Designing a minibinder against a Bacteroidota endonuclease

The surface covered on this target, an endonuclease from Bacteroidota, centres on the exposed edge of a beta strand. An aromatic patch lies to one side, and a stretch rich in lysine and arginine to the other. The starting design, a 76-residue minibinder, pairs its fourth strand with that edge and lays its second helix across the aromatic patch. All structures, and whether each change helps or hurts binding, come from computation and are not checked by experiment.

Target sequence: MLNSQKGFHSYYIYILTNKYRSTFYIGVTNNLKLRLQKHKENIETKANTFAAKYNIEFLVYYEKFIWIHEAIAREKELKKWRRDKKIELIKESNPTFEFLDF

Starting design: MVSIDFTNIPEMNRADVVRVIRDALGENPDESDREVSFDVYDETDAGERMSAVEAALRAAGYDVRDFGFTFSEDDQ

The predicted pose of the binder on its target:
Amino acid sequence: MLNSQKGFHSYYIYILTNKYRSTFYIGVTNNLKLRLQKHKENIETKANTFAAKYNIEFLVYYEKFIWIHEAIAREKELKKWRRDKKIELIKESNPTFEFLDF
Amino acid sequence: MVSIDFTNIPEMNRADVVRVIRDALGENPDESDREVSFDVYDETDAGERMSAVEAALRAAGYDVRDFGFTFSEDDQ
């Protein structure tokens, strides 16, 4: 399907956490709202996934990209970072480490 | 990929932590200063292997709340 509308060029990297902020999930998606709904559904149905087993449902960080390759490159970069550097990144835009709405 | 951060574990115990994780995984994880990481087949595999690691850490006397865990989706 050829893209013919604004907004179809939205790709996100995102970071989820549990209520204790102890465990992180990093992903890439073209529809963050739908992906967050899927994470919540998996938790409710006790799916056999990492995010569901550890109740990782809360958004704490995201970055928007026009091009999928930019989002993929960024995710690859982030997954190589040590945990403290990931936390620094989150706190740059979200210094109180609050759970974000999307 | 899963990574396990043990910055909050006293330095004298870090070698034991790595041994416990290695034995629970049945393979050698990639090791750095305060973190180990290992590849997983999919998110379900990540959950299963993390459950085994947590159980082993608890059996060895560690509080799993002292560890940081991160899962990152594969880019393949």

Each mutant is made from the running best and compared with it, beginning with the starting design. Swaps are always in the binder.

What follows from changing glutamate 43 to phenylalanine in the second helix and phenylalanine 69 to glutamine in the fourth strand?

Prediction: The mutant is far less likely to bind, by the model. Glu43 had hydrogen-bonded to the backbone of target Phe50 and Ala51, and Phe69 had paired with target Phe24. No reliable placement emerges now. A phenyl ring cannot replace a carboxylate's hydrogen bonds, but either swap could be responsible.

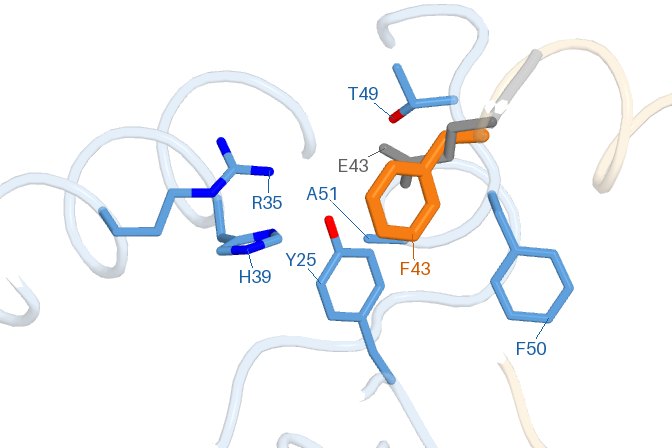
Glutamate 43 to phenylalanine near target Tyr25, Phe50 and Ala51, with the old side chain gray, the new one orange and target residues blue. The close-ups each come from a single predicted structure, whose polar contacts are dashed; the text counts only contacts that most of the models share.

What does glycine 47 to alanine do in the second helix?

Prediction: Predicted affinity increases greatly, and this becomes the running best. Glycine only grazed target Phe50 and Lys53, whereas alanine rests against target Thr49 and Lys53. The added methyl group probably fills a small gap, and it may also steady the helix.

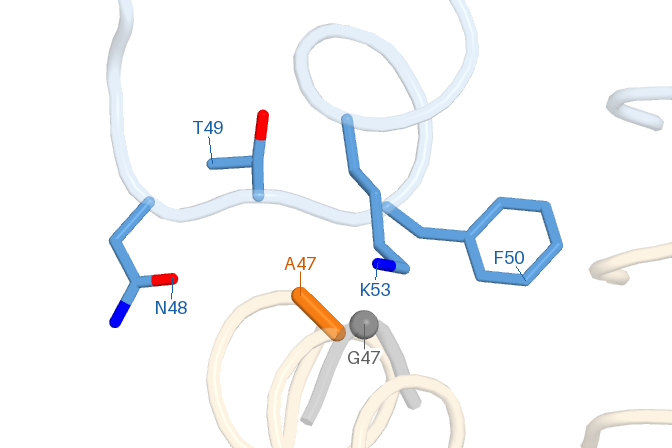
Glycine 47 to alanine beside target Thr49, Phe50 and Lys53.

How does alanine 47 to glycine fare alongside threonine 70 to isoleucine and phenylalanine 71 to valine in the fourth strand?

Prediction: This mutant is predicted to bind much worse. It gives up the methyl group against target Thr49 and the ring against target Tyr25 and Phe50, while altering the side chain on target Phe24 and Ile26. Lost packing is a plausible cause, though the modelled complex is too uncertain to show new contacts.

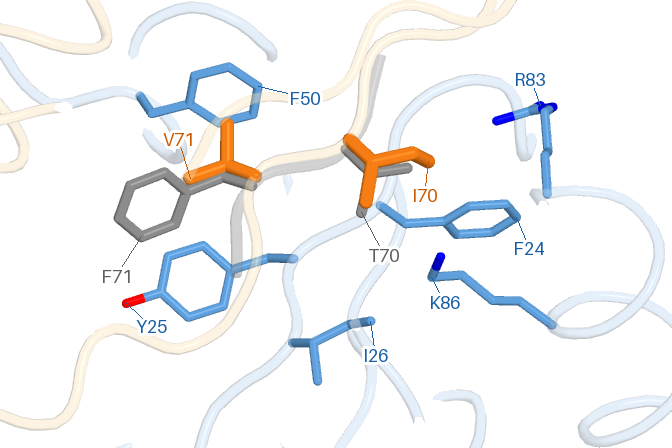
Phenylalanine 71 to valine and threonine 70 to isoleucine, with target Phe24, Tyr25, Ile26 and Phe50.

What is the effect of serine 72 to glutamate in the fourth strand?

Prediction: The swap is predicted to impair binding severely. Serine lay against target Lys79. Glutamate keeps that contact, reaches target Ile26 and forms a salt bridge with target Lys86. These apparent gains do not explain the result, although partly burying a charge may cost more than the bridge repays.

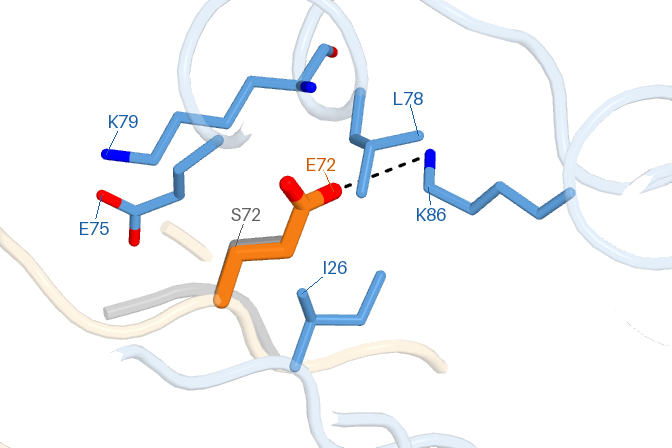
Serine 72 to glutamate among target Ile26, Glu75, Lys79 and Lys86.

What comes of arginine 34 to tyrosine in a loop, with methionine 50 to tryptophan in the second helix?

Prediction: Predicted affinity decreases sharply. Arg34 had been near the like charge of target Arg82, and Met50 had nestled against target Phe50 and Tyr54. The mutant cannot be placed with confidence. A rigid indole may not fit where flexible methionine does, but the swaps are not tested separately.

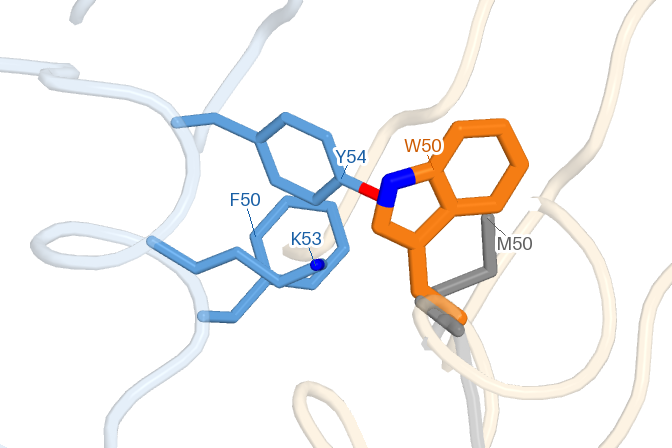
Methionine 50 to tryptophan near target Phe50, Lys53 and Tyr54.

How does the design respond to aspartate 5 to glutamine in the first strand?

Prediction: By the model, it is much less likely to bind. Asp5 had leaned on target Arg83, and with glutamine no trustworthy arrangement appears. Since this swap stands alone, it suggests that a short, negative side chain suits this positive part of the target.

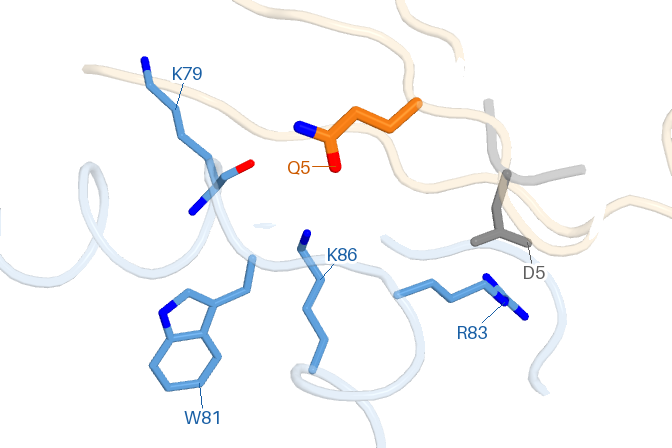
Aspartate 5 to glutamine near target Lys79, Arg83 and Lys86.

What about alanine 47 to lysine, with glutamate 73 to aspartate and glutamine 76 to aspartate in the tail loop?

Prediction: The mutant is predicted to bind more weakly. Lys47 retains alanine's contacts and adds a hydrogen bond to target Asn48. Asp73 keeps the salt bridge to target Arg35 but loses glutamate's contacts with target Gly27 and the Val28 backbone, presumably for lack of reach. Position 76 has no lasting contact either way. The cost cannot be assigned to one swap.

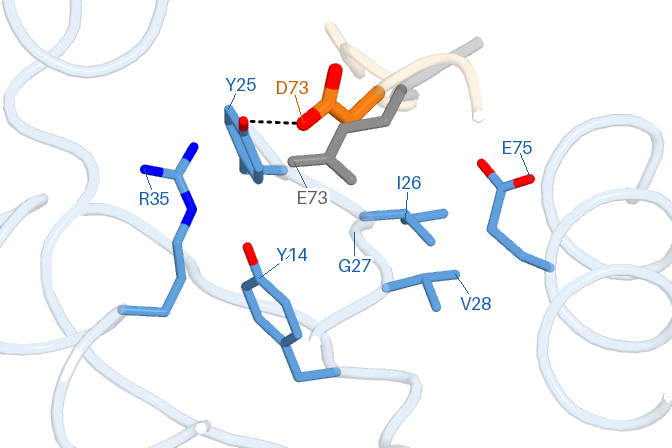
Glutamate 73 to aspartate beside target Tyr25, Gly27, Val28 and Arg35.

What happens with glutamate 43 to arginine, phenylalanine 69 to tyrosine and glutamate 73 to arginine?

Prediction: Together they are predicted to impair binding greatly. The binder sits differently, with residue 43 leaving target Phe50 for a salt bridge with target Glu75, and residue 69 moving to target Thr29 and Asn30. Residue 73 trades its bridge to target Arg35 for a place near the like charge of target Lys79. The charge reversals probably unsettle the original fit.

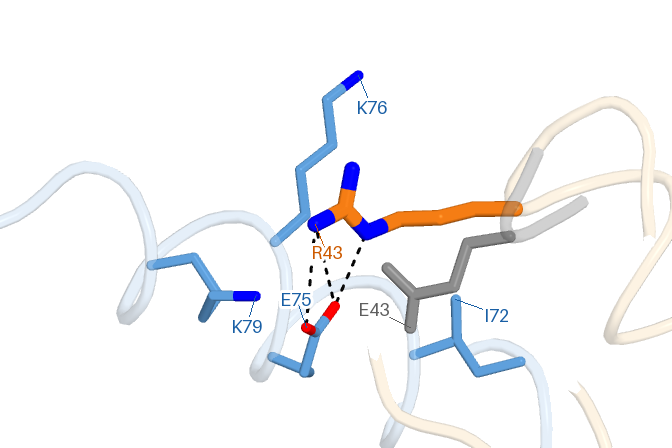
Glutamate 43 to arginine, with target Ile72, Glu75, Lys76 and Lys79.

Where do the loop swaps aspartate 33 to threonine and arginine 34 to tryptophan lead, combined with phenylalanine 69 to alanine?

Prediction: Predicted affinity decreases. Residue 33 loses a faint contact with target Arg82, while Trp34 lies against that arginine in place of a like charge. Ala69 still pairs with the backbone of target Phe24 but no longer reaches target Tyr54. Losing the ring may outweigh any relief in the loop.

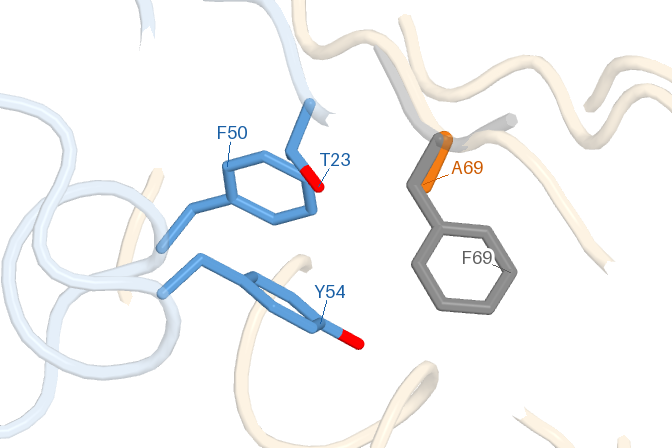
Phenylalanine 69 to alanine near target Thr23, Phe50 and Tyr54.

How do glutamate 43 to aspartate, leucine 57 to isoleucine in the same helix, and phenylalanine 71 to valine act together?

Prediction: The mutant is predicted to bind far more weakly. Asp43 still bonds to the backbone of target Phe50 but loses target Ala51 and Tyr25, and neighbouring helix residues lose contacts with target Asn48. Val71 keeps the ring's partners, and residue 57 stays off the interface. The shorter acid may loosen the helix's hold, though the smaller valine could also contribute.

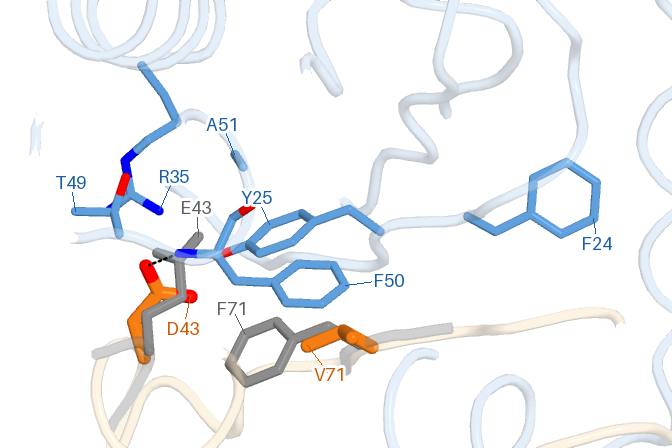
Glutamate 43 to aspartate and phenylalanine 71 to valine, with target Tyr25, Phe50 and Ala51.

What does methionine 50 to tyrosine do alone?

Prediction: Binding becomes far less likely, by the model. The binder shifts, and residue 50 meets target Tyr11 and Ile68 instead of Phe50 and Tyr54. The aromatic patch seems to accommodate a slender, flexible chain here better than another ring.

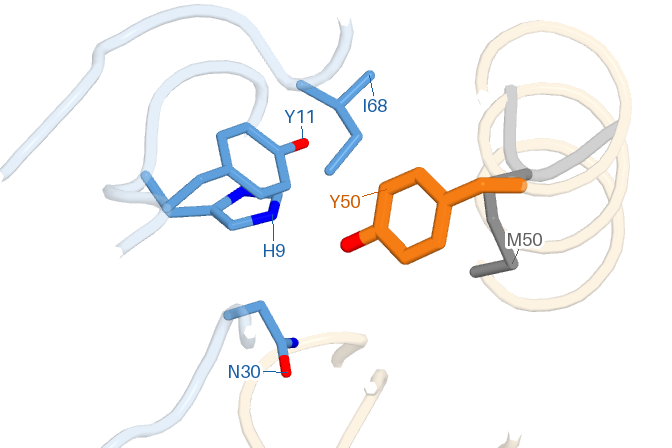
Methionine 50 to tyrosine, with target Tyr11 and Ile68.

What results from methionine 50 to arginine, phenylalanine 71 to threonine and glutamate 73 to tryptophan?

Prediction: There is a large decrease in predicted affinity. Polar residues replace the hydrophobic ones that lay on target Phe50, and the acid that paired with target Arg35 is gone. Any of these could matter, and the model offers no dependable structure to tell them apart.

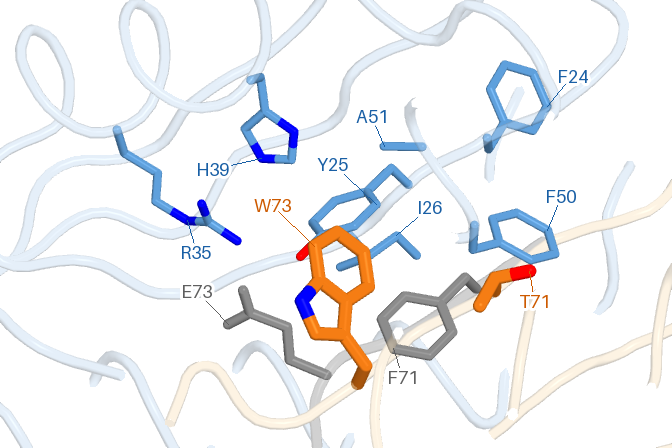
Glutamate 73 to tryptophan and phenylalanine 71 to threonine near target Tyr25, Arg35 and Phe50.

How does the fourth strand take phenylalanine 69 to tyrosine with serine 72 to threonine?

Prediction: The mutant is predicted to bind more tightly and becomes the running best. Tyr69 preserves the pairing with target Phe24 and the packing against target Tyr54. Thr72 touches target Ile26 and Glu75 as well as Lys79, and binder Thr70 now reaches target Lys86. Threonine's extra methyl group and liking for strands may help, but the gain belongs to the pair.

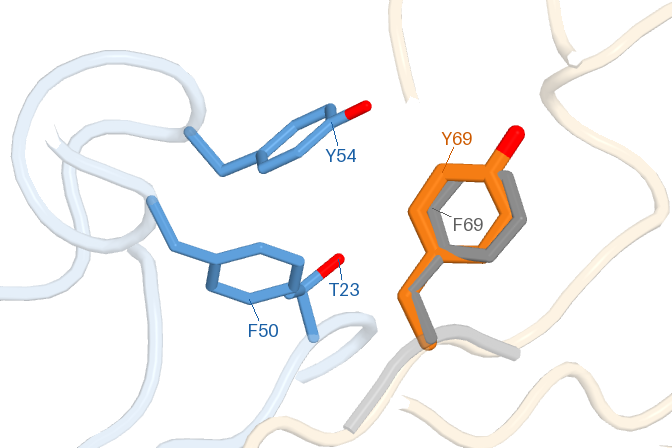
Phenylalanine 69 to tyrosine beside target Thr23, Phe50 and Tyr54.

What follows from glutamate 43 to leucine with tyrosine 69 to phenylalanine?

Prediction: This pair is predicted to make binding much worse. The binder relocates, taking residue 43 to target Ile72 and Ala73, and residue 69 from target Phe24 to Thr29 and Asn30. Earlier designs stay in place with Phe69, so a likely reason is that leucine's side chain cannot hydrogen-bond to the backbone of target Phe50 and Ala51.

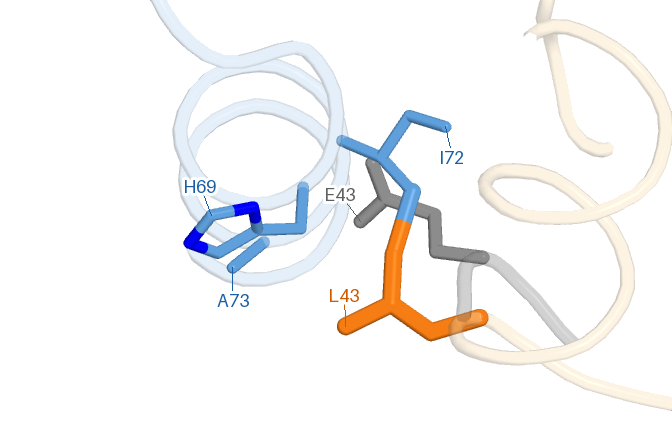
Glutamate 43 to leucine, with target His69, Ile72 and Ala73.

What about aspartate 30 to asparagine in the second strand, with threonine 70 to isoleucine and phenylalanine 71 to tyrosine?

Prediction: The set is predicted to improve binding, and all three swaps enter the running best. Ile70 keeps threonine's contacts with target Phe24, Ile26 and Lys86 and adds target Arg83. Tyr71 holds the same backbone pairing and still lies on target Tyr25 and Phe50, while residue 30 has no regular partner. Fuller hydrophobic packing at 70 is a plausible cause, though it is not isolated.

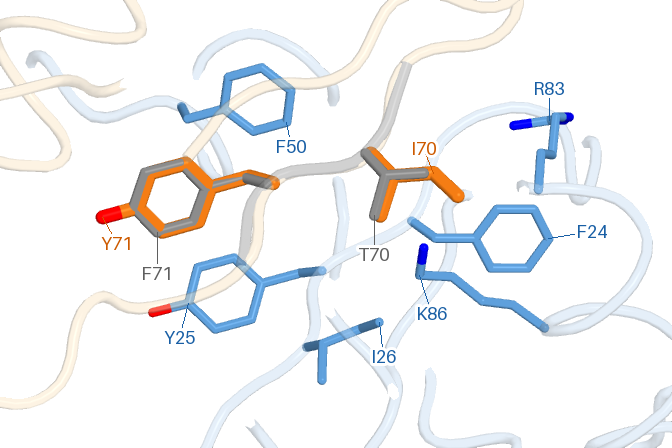
Threonine 70 to isoleucine and phenylalanine 71 to tyrosine among target Phe24, Tyr25, Ile26, Phe50 and Arg83.

How does serine 32 to tyrosine in the second strand fare with glutamate 43 to methionine?

Prediction: Predicted affinity decreases steeply. Tyr32 gains a contact with target Arg82. Met43 stays against target Tyr25 and Thr49, but the side-chain hydrogen bonds to the backbone of target Phe50 and Ala51 vanish, and binder Thr44 stops packing against target Asn48. Similar length apparently does not replace a carboxylate, although Tyr32 may share the blame.

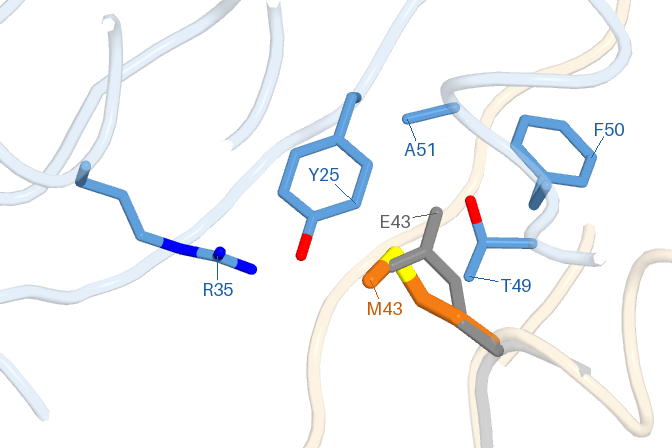
Glutamate 43 to methionine beside target Tyr25, Thr49, Phe50 and Ala51.

What comes of aspartate 5 to valine, aspartate 33 to tyrosine and methionine 50 to isoleucine?

Prediction: The mutant is much less likely to bind, by the model. In an altered orientation, residues 5 and 33 lose touch with target Arg83 and Arg82, and residue 50 leaves the aromatic patch for target Ile68. Removing acids near the arginines and putting a branched side chain in the helix may both count.

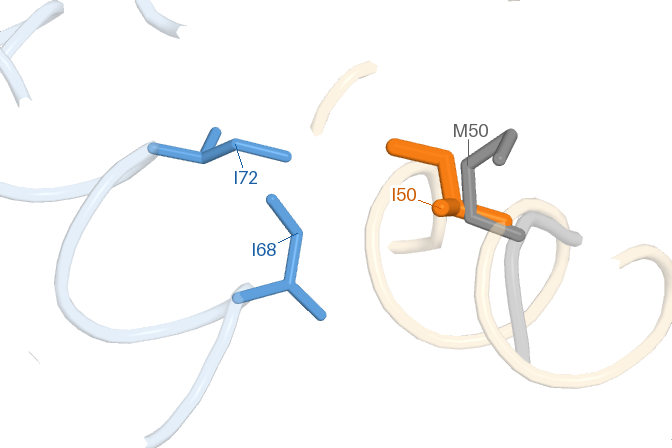
Methionine 50 to isoleucine, with target Ile68 and Ile72.

What is the effect of glutamate 48 to serine in the second helix?

Prediction: Predicted affinity is essentially unchanged, and the running best keeps Glu48. Glutamate hydrogen-bonded to target Asn48, whereas serine makes no persistent contact. That bond seems to be worth little, perhaps because water replaces it readily.

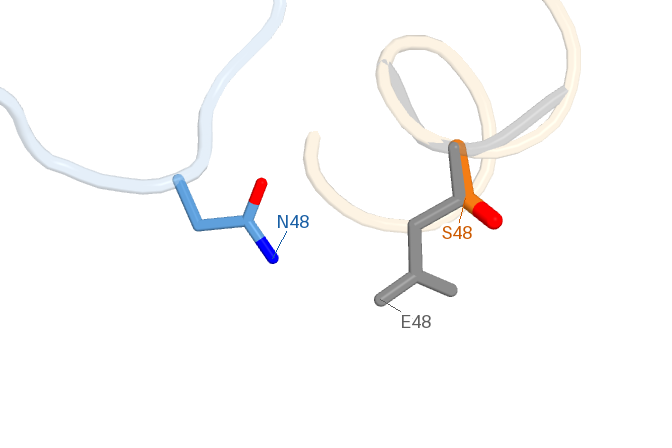
Glutamate 48 to serine near target Asn48.

What happens with tyrosine 69 to phenylalanine and glutamate 73 to glutamine?

Prediction: The mutant is predicted to bind much more weakly. Residue 73 loses its salt bridge to target Arg35 and its hydrogen bonds to target Tyr25, Ile26 and Val28, and only brushes target Glu75 and Lys79. Residue 69 moves from target Phe24 and Tyr54 to Thr29 and Asn30. Since earlier designs tolerate Phe69, the missing charge is the likelier cause, though it is not tested alone.

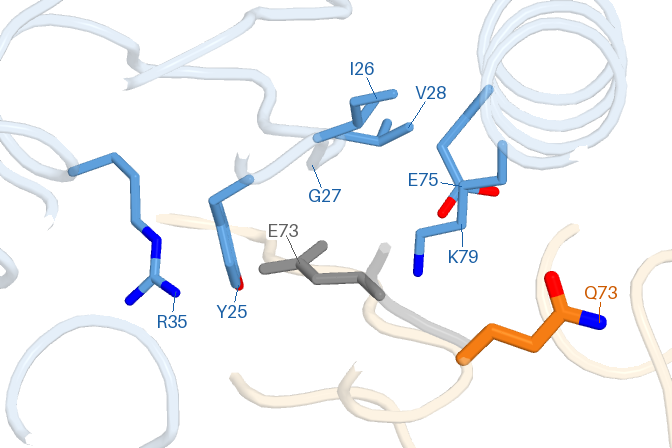
Glutamate 73 to glutamine, with target Tyr25, Val28, Arg35, Glu75 and Lys79.

The best design overall carries aspartate 30 to asparagine, glycine 47 to alanine, phenylalanine 69 to tyrosine, threonine 70 to isoleucine, phenylalanine 71 to tyrosine and serine 72 to threonine. It is predicted to bind far better than the starting design, and its interface is modelled with confidence.

Final design: MVSIDFTNIPEMNRADVVRVIRDALGENPNESDREVSFDVYDETDAAERMSAVEAALRAAGYDVRDFGYIYTEDDQ

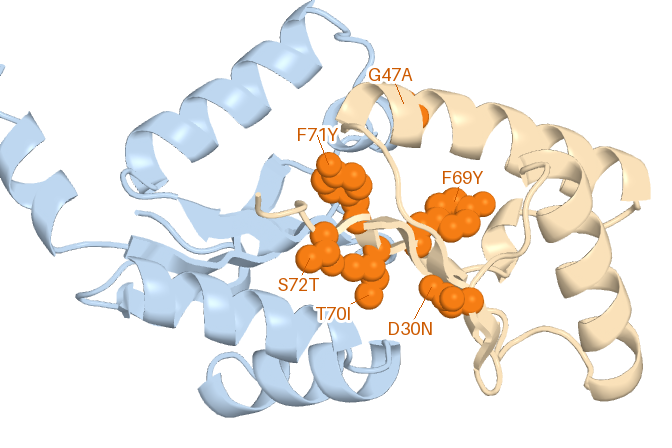
The whole final complex, with the target pale blue, the binder pale orange and side chains that differ from the start as orange spheres.

Against this target, the predictions favor a binder strand that pairs with the backbone of target Phe24 and Ile26. Along it they favor aromatic rings at 69 and 71, facing target Tyr54, Tyr25 and Phe50, and uncharged, beta-branched residues at 70 and 72, facing target Ile26. In the binder's helix they favor alanine at 47, the one gain traced to a single swap, and flexible methionine at 50 on the aromatic patch.

They also favor keeping the binder's key acids: Glu43 against the backbone of target Phe50 and Ala51, Glu73 against target Arg35 and Val28, and Asp5 beside target Arg83. Single swaps argue against glutamine at 5, glycine at 47, tyrosine at 50 and glutamate at 72. Combined swaps argue, less directly, against removing the rings at 69 and 71, and against shortening, neutralizing or reversing the acids at 43 and 73.